# Engineering a minibinder against a HEAT repeat protein

The target was a HEAT repeat domain-containing protein from Spirurina, possibly a single domain of the full protein. Its binding site comprised two helical stretches and the loop between them, with nonpolar side chains interspersed among charged and polar ones.

Target sequence: MAAVGHLRKDLITCYIYLLEHENDHSRKGACRALGVLNSGRSLDALAFVAANDPVLSVREEAIQALHKMGHDIDDLANFETTKI

The starting design was a helical minibinder of 93 residues: DELLKALLKLLKIAMKMKDKKERNKIIQLILDLQSIILEFMADPDIDPKEKKKKKKAAIKIAKILIKHYKKHGDDHEVKEVKKILKWIKSISS

Predicted starting complex, target first:
Amino acid sequence: MAAVGHLRKDLITCYIYLLEHENDHSRKGACRALGVLNSGRSLDALAFVAANDPVLSVREEAIQALHKMGHDIDDLANFETTKI
Amino acid sequence: DELLKALLKLLKIAMKMKDKKERNKIIQLILDLQSIILEFMADPDIDPKEKKKKKKAAIKIAKILIKHYKKHGDDHEVKEVKKILKWIKSISS
Repeated sequence: MAAVGHLRKDLITCYIYLLEHENDHSRKGACRALGVLNSGRSLDALAFVAANDPVLSVREEAIQALHKMGHDIDDLANFETTKI
Repeated sequence: DELLKALLKLLKIAMKMKDKKERNKIIQLILDLQSIILEFMADPDIDPKEKKKKKKAAIKIAKILIKHYKKHGDDHEVKEVKKILKWIKSISS
């Protein structure tokens, strides 16, 4: 149980890192994986991607991941107001 | 869990690849594969038609990864992807 939790934590860390990947398809894949894993650690990073990613489909994927995790896009507005 | 270890190993190895173009391609394939596997682990109630389509997609991706790693002589990575492929094939569709 503790070993499985440690492996999930390491996977989540890798996926959060990949949210900044230069390839937009990889960023979308990371969003999807984080949405399935449903870890609170990923919320801030997904919210940032949802608001700020230059690619529309990546933003949509991040929003869908947050929704899958039970989070409303209204919660994202506070993170996005400081982008400039 | 042997499956989670295989997923983590493959992702970490791919992230360390030196060729940027190939690294991007391999990471993309791994993430697509892992998303499907994680979904299967998390949701036992997936619609059977959706499950069958995703299983076929996952098998295709795994075979592409195996071919890639065999071409480069990466026997360890071949072994890890084969564990994942075996797991995918064992789930009912």

All structures and outcomes described here were computational predictions, not experimental observations.

Helix 1 of the binder lay along the target from L7 to L18. Helix 2 reached from the target's H21–N23 loop to its V36 and L37, forming salt bridges with target E22 and R32 and a hydrogen bond with target Y15. Each variant was made from, and compared with, the best design so far, called the parent. Mutations always refer to the binder.

## Helix 2 and the amino terminus

With the starting design as the baseline, L38→F lowered the predicted affinity. In helix 2, the leucine had rested against target Y15, A33, V36 and L37. Phenylalanine reached target L11 but lost A33, and elsewhere binder M15 lost contact with target C14. The patch remained nonpolar on both sides, so the larger, flat ring was probably a poorer match in shape.

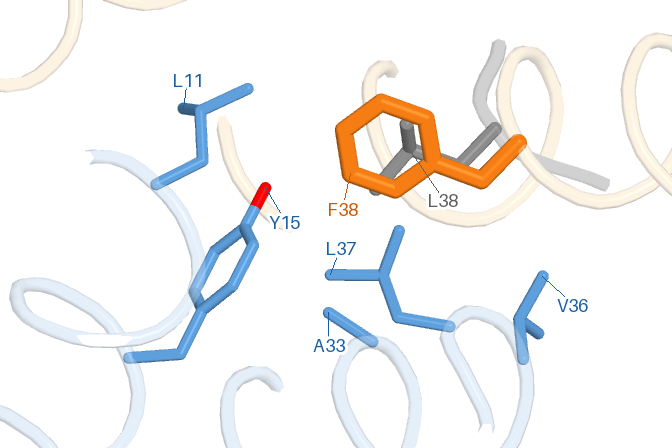
L38→F beside target L11, Y15, A33, V36 and L37, with the old side chain in gray, the new one in orange and target residues in blue. In every panel, a dashed line is a polar contact in that particular model; the discussion ignores those that don't recur across predictions.

Q28→L probably left the binder holding the target less tightly, according to the prediction. Both side chains lay against target H25, and no change in contacts explained the decline. A polar amide may simply have suited this spot beside the target's loop better than a hydrocarbon did.

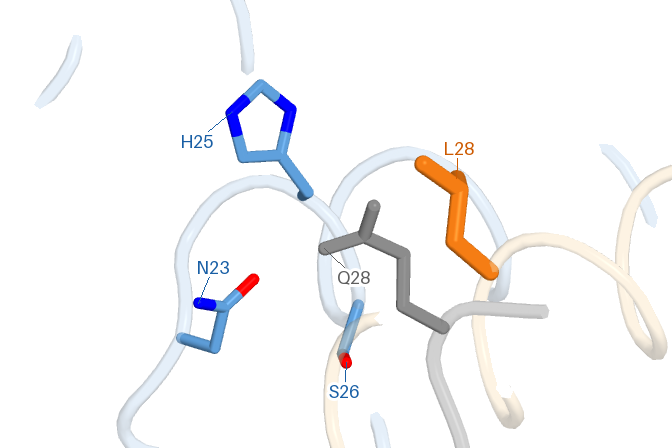
Q28→L near target N23, H25 and S26.

When edited by D1→K, the binder was expected to bind much less strongly. The terminal aspartate had only grazed target V4 and L7, yet the lysine variant could not be placed reliably on the target. Such light contacts did not explain so large an effect. One possibility was the charge reversal, since positive charge is generally unfavorable at the start of a helix.

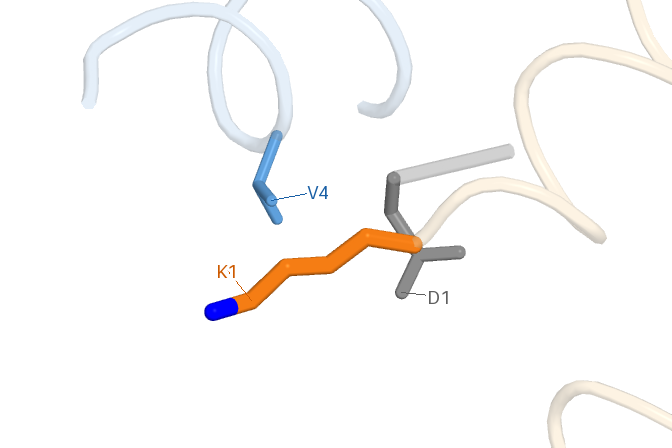
D1→K at the binder's amino terminus, with target V4.

## The nonpolar center and its rim

The L11→E + L31→K mutant was predicted to bind far less avidly than the parent, which was still the starting design. Binder L11, in helix 1, had touched target C14, Y15 and L18, while binder L31, in helix 2, had touched target Y15, L18, S26 and G29. No dependable model of the complex emerged. Burying charges in this largely nonpolar region was a likely cost, although the effects of the two mutations could not be separated.

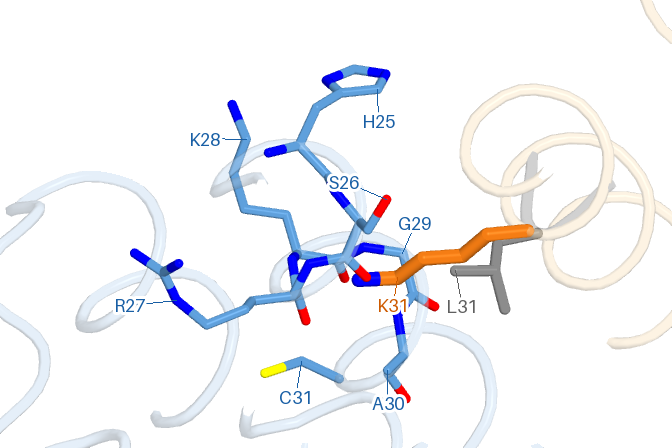
L31→K, with the variant superimposed on the parent's pose, beside the target segment from H25 to C31.

Relative to the parent, K5→R + A42→E raised the computed affinity. Arginine in helix 1 leaned on target L7, as lysine had. In helix 2, alanine had scarcely reached target V36, whereas glutamate settled against it and formed a salt bridge with target R8. The new charge pair offered a plausible explanation, but neither mutation was tested alone. Both were carried forward in the new parent.

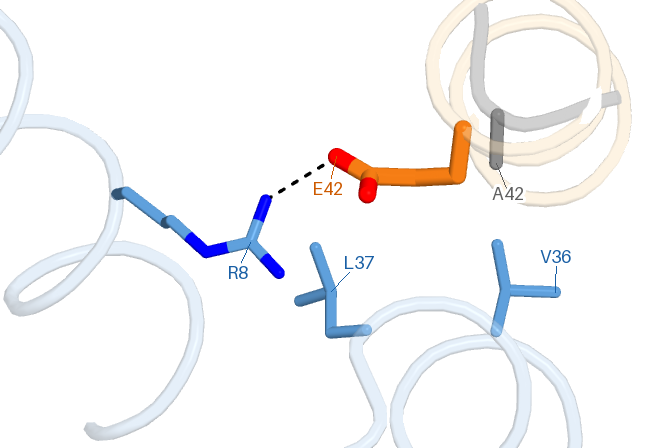
A42→E with target R8, V36 and L37.

In the prediction, L11→M left the binder gripping the target much less tightly. The parent's leucine had nestled against target Y15 and L18, but with methionine the binding arrangement became uncertain. Methionine is also hydrophobic, which suggested that this position depended on leucine's branched shape as well as its nonpolar character.

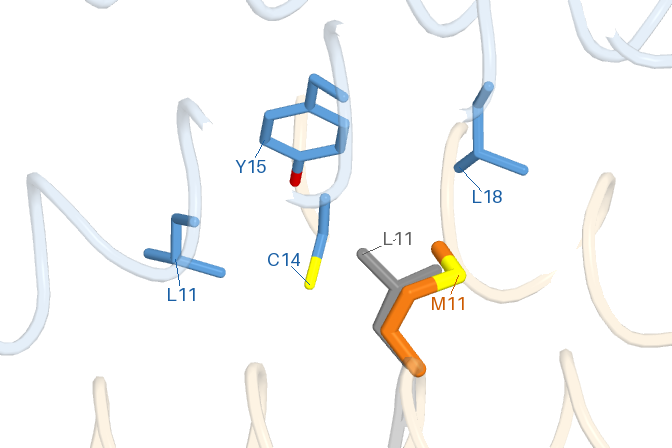
Binder mutation L11→M among target L11, C14, Y15 and L18.

Edited by L31→I, the binder was expected to bind less strongly. Isoleucine kept the leucine's partners, target Y15, L18, S26 and G29, but contacts shifted elsewhere. Binder D1 gained contact with target V4, and binder N24 formed a hydrogen bond to target H21. Meanwhile, binder M15 and L38 parted from target L18 and Y15, respectively, and binder R23 lost its salt bridge to target E22. Branching closer to the backbone may have altered how the helices sat.

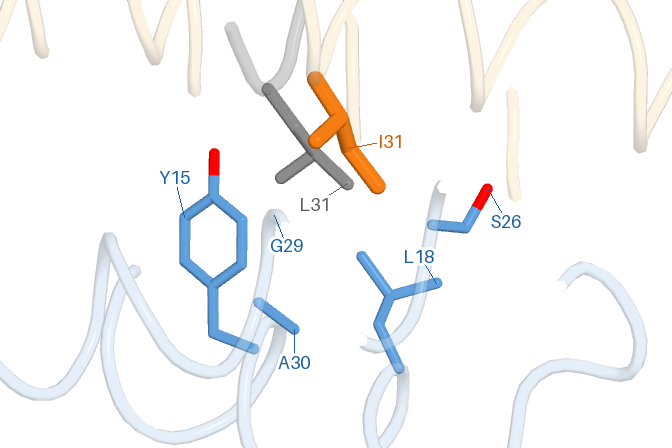
L31→I facing target Y15, L18, S26, G29 and A30.

The L11→F mutant was modelled as binding far less avidly than the parent. Where leucine had fitted against target Y15 and L18, phenylalanine yielded no trustworthy placement of the binder. The rigid aromatic ring was presumably hard to accommodate in that space.

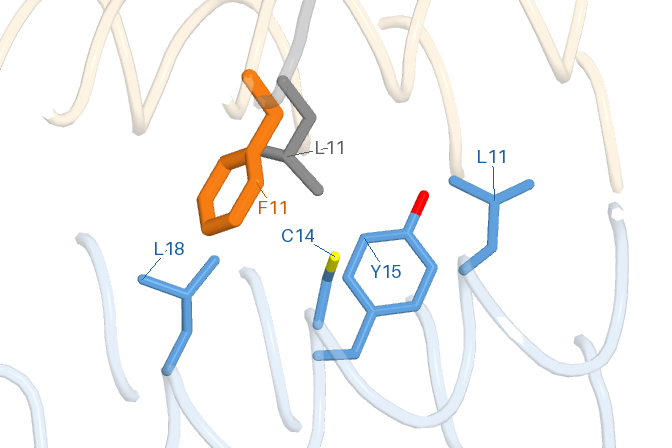
Binder mutation L11→F, overlaid on the parent's pose, with target L11, C14, Y15 and L18.

Compared with the parent, L38→I reduced the predicted affinity. Both isomers touched target Y15, V36 and L37, so the contacts did not account for the difference. Taken with the phenylalanine variant, the result suggested a preference for leucine's geometry, perhaps aided by its tendency to form helices.

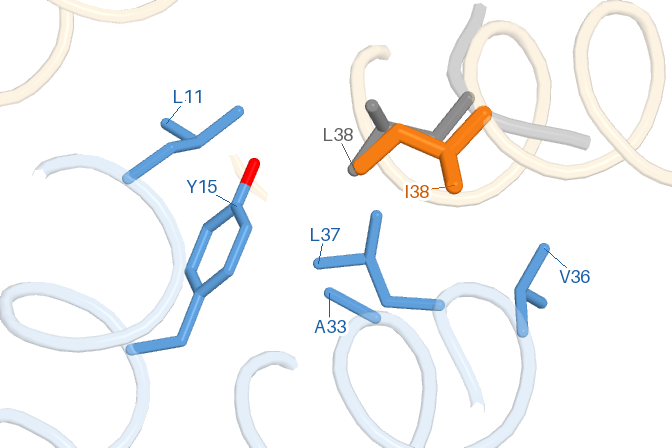
L38→I alongside target L11, Y15, A33, V36 and L37.

L31→S was predicted to leave the binder attached far less tightly. Leucine had spanned target Y15, L18, S26 and G29, whereas the serine variant had no well-defined position on the target. A small polar side chain probably could not fill this space between the target's helices. The K5→R + A42→E design remained the parent.

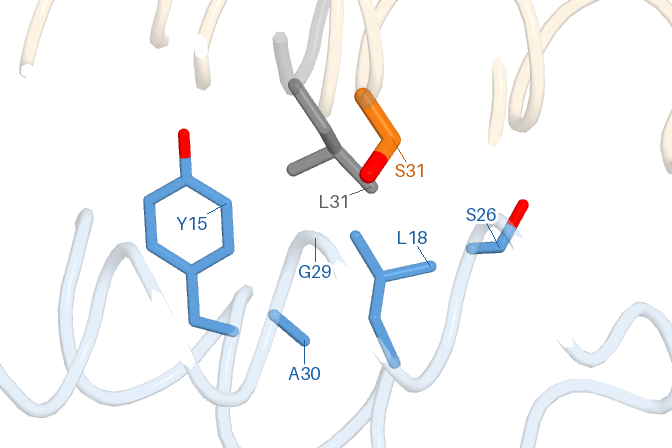
L31→S opposite target Y15, L18, S26, G29 and A30.

## Around target A33 and Y15

With the mutation S35→V, the binder was expected to bind much more strongly. Serine in helix 2 had contacted only target R32; valine kept that contact and extended to target A33. Its methyl groups probably covered the alanine and the hydrocarbon portion of the arginine better than a hydroxyl could. This variant became the parent.

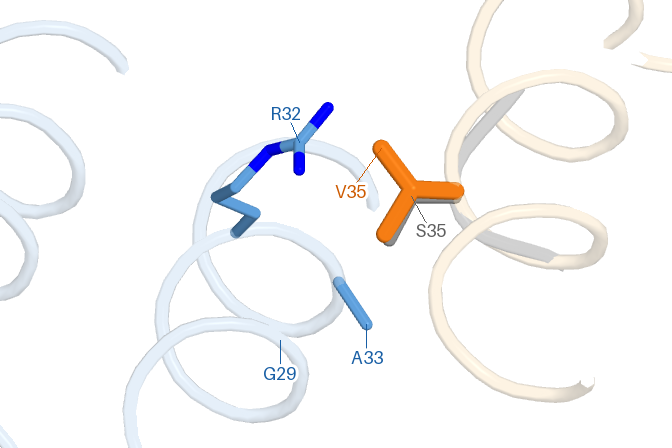
S35→V next to target G29, R32 and A33.

The Q34→S mutant was computed to bind far less avidly than this new parent. Serine retained the hydrogen bond from helix 2 to target Y15. Elsewhere, however, binder L4 replaced binder L7 against target L11, and binder L38 lost target A33. The shorter side chain may have kept its hydrogen bond only at the price of shifting the surrounding packing.

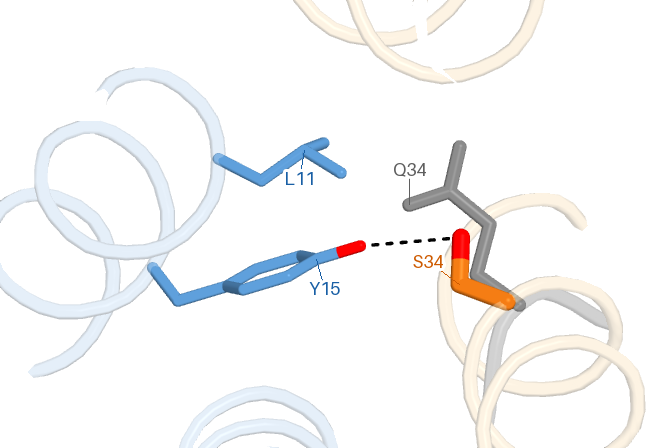
Q34→S with target L11 and Y15.

With the valine-containing parent as the baseline, L11→M sharply lowered the predicted affinity. This time the complex could be modelled. Methionine kept target L18 but exchanged target Y15 for C14. Binder Q34 gained packing against target Y15, while binder L7 and L38 lost target L11 and A33, respectively. A large loss in both backgrounds supported the inference that side-chain shape mattered here.

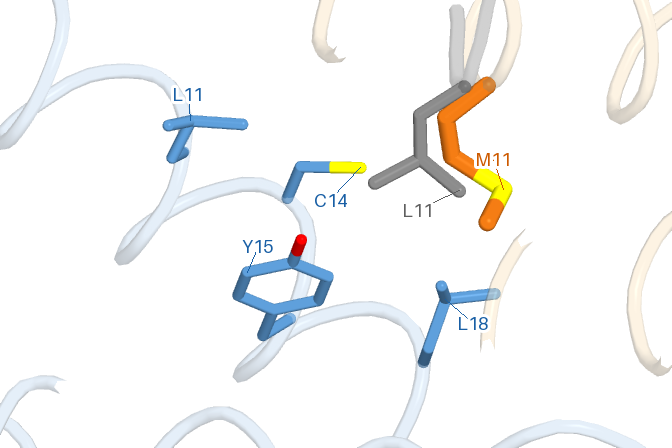
L11→M in the binder carrying V35, with target L11, C14, Y15 and L18.

L11→Q probably left the binder bound much less tightly, as modelled. Glutamine touched target L18 but no longer Y15. Binder L8 gained target C14 and binder Q34 packed against target Y15, but binder L4, L7 and K12 lost target L7, L11 and C14, respectively. Like methionine, glutamine lacks leucine's forked hydrocarbon tip, and its polarity may have added a penalty. The parent was retained.

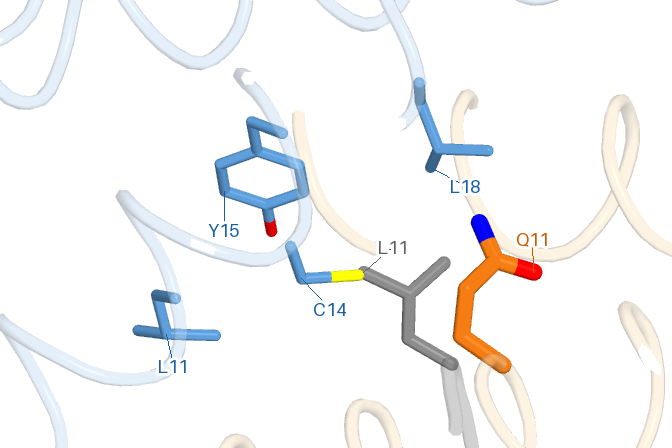
Binder mutation L11→Q beside target L11, C14, Y15 and L18.

## The periphery of the interface

Once edited by D1→S, the binder was predicted to bind more strongly. In this parent, aspartate had rested on target V4, whereas serine only brushed target V4 and L7, so added packing did not explain the gain. Serine can cap a helix without carrying a charge, and a small neutral residue may have suited this end better than either aspartate or lysine. The mutation was carried forward.

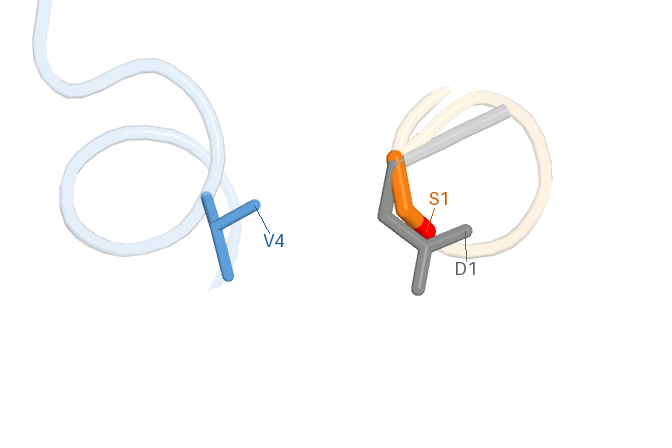
D1→S near target V4.

The Q28→N mutant was expected to bind about as well as the updated parent. Asparagine stayed against target H25 and added hydrogen bonds to target N23 and S26, including the backbone of S26. Binder N24 also gained a hydrogen bond to target H21, but binder K20 lost its salt bridge with target E22. These changes may have offset one another, and exposed hydrogen bonds often contribute little because water competes for them. Glutamine was kept.

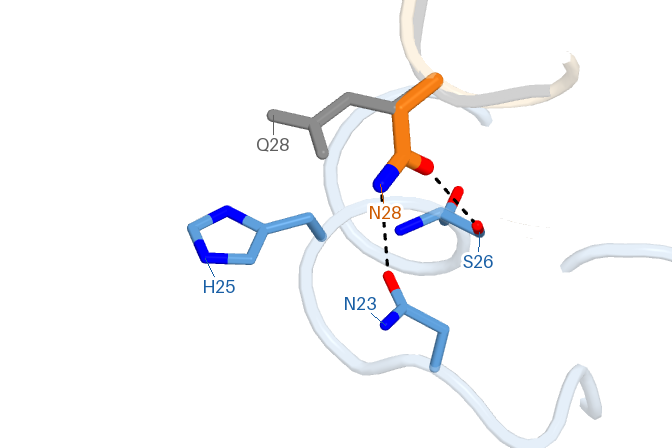
Q28→N with target N23, H25 and S26.

S90→A kept the computed affinity near the parent's baseline. This position lay in helix 4, where neither serine nor alanine made a persistent contact with the target, consistent with a neutral result. The mutation was not adopted.

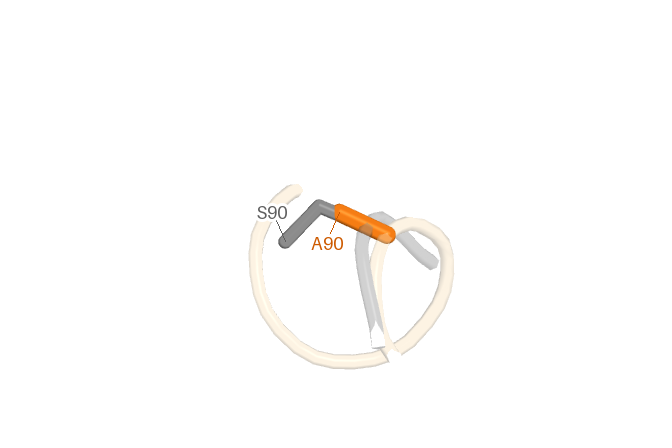
S90→A in binder helix 4, with no target residue close enough to be drawn.

## The interface as a whole

The best design carried D1→S + K5→R + S35→V + A42→E and was predicted to bind far more strongly than the starting design, with a confidently modelled interface.

Final sequence: SELLRALLKLLKIAMKMKDKKERNKIIQLILDLQVIILEFMEDPDIDPKEKKKKKKAAIKIAKILIKHYKKHGDDHEVKEVKKILKWIKSISS

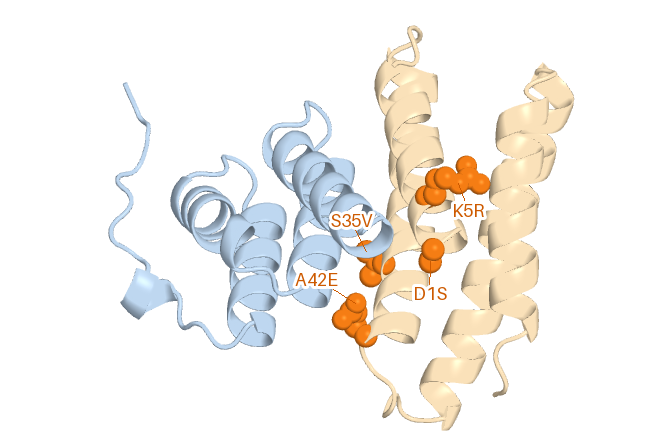
The final complex, with the target in pale blue, the binder in pale orange and the side chains that differ from the starting design as orange spheres.

The predictions favored a closely fitted nonpolar center. Binder L11 and L31 met target Y15 and L18, while binder L38 covered target Y15, A33, V36 and L37. Leucine outperformed every replacement tried at these positions. Nearby, the predictions preferred a compact hydrophobic valine at binder position 35, against target R32 and A33, and the long polar glutamine at position 34, hydrogen-bonded to target Y15.

Complementary charges surrounded this center: binder K20 and R23 paired with target E22, binder D32 with target R32, and binder E42 with target R8. None of these pairs was tested in isolation, and binder E42 was favored only in combination with R5. At the edges, serine did best at binder position 1, and either glutamine or asparagine suited position 28.

The predictions disfavored charged or polar replacements for binder L11 and L31, lysine at position 1, leucine at position 28 and a short serine at position 34. They also argued against treating hydrophobic residues as interchangeable, since even isoleucine in place of binder L31 or L38 lowered the expected affinity.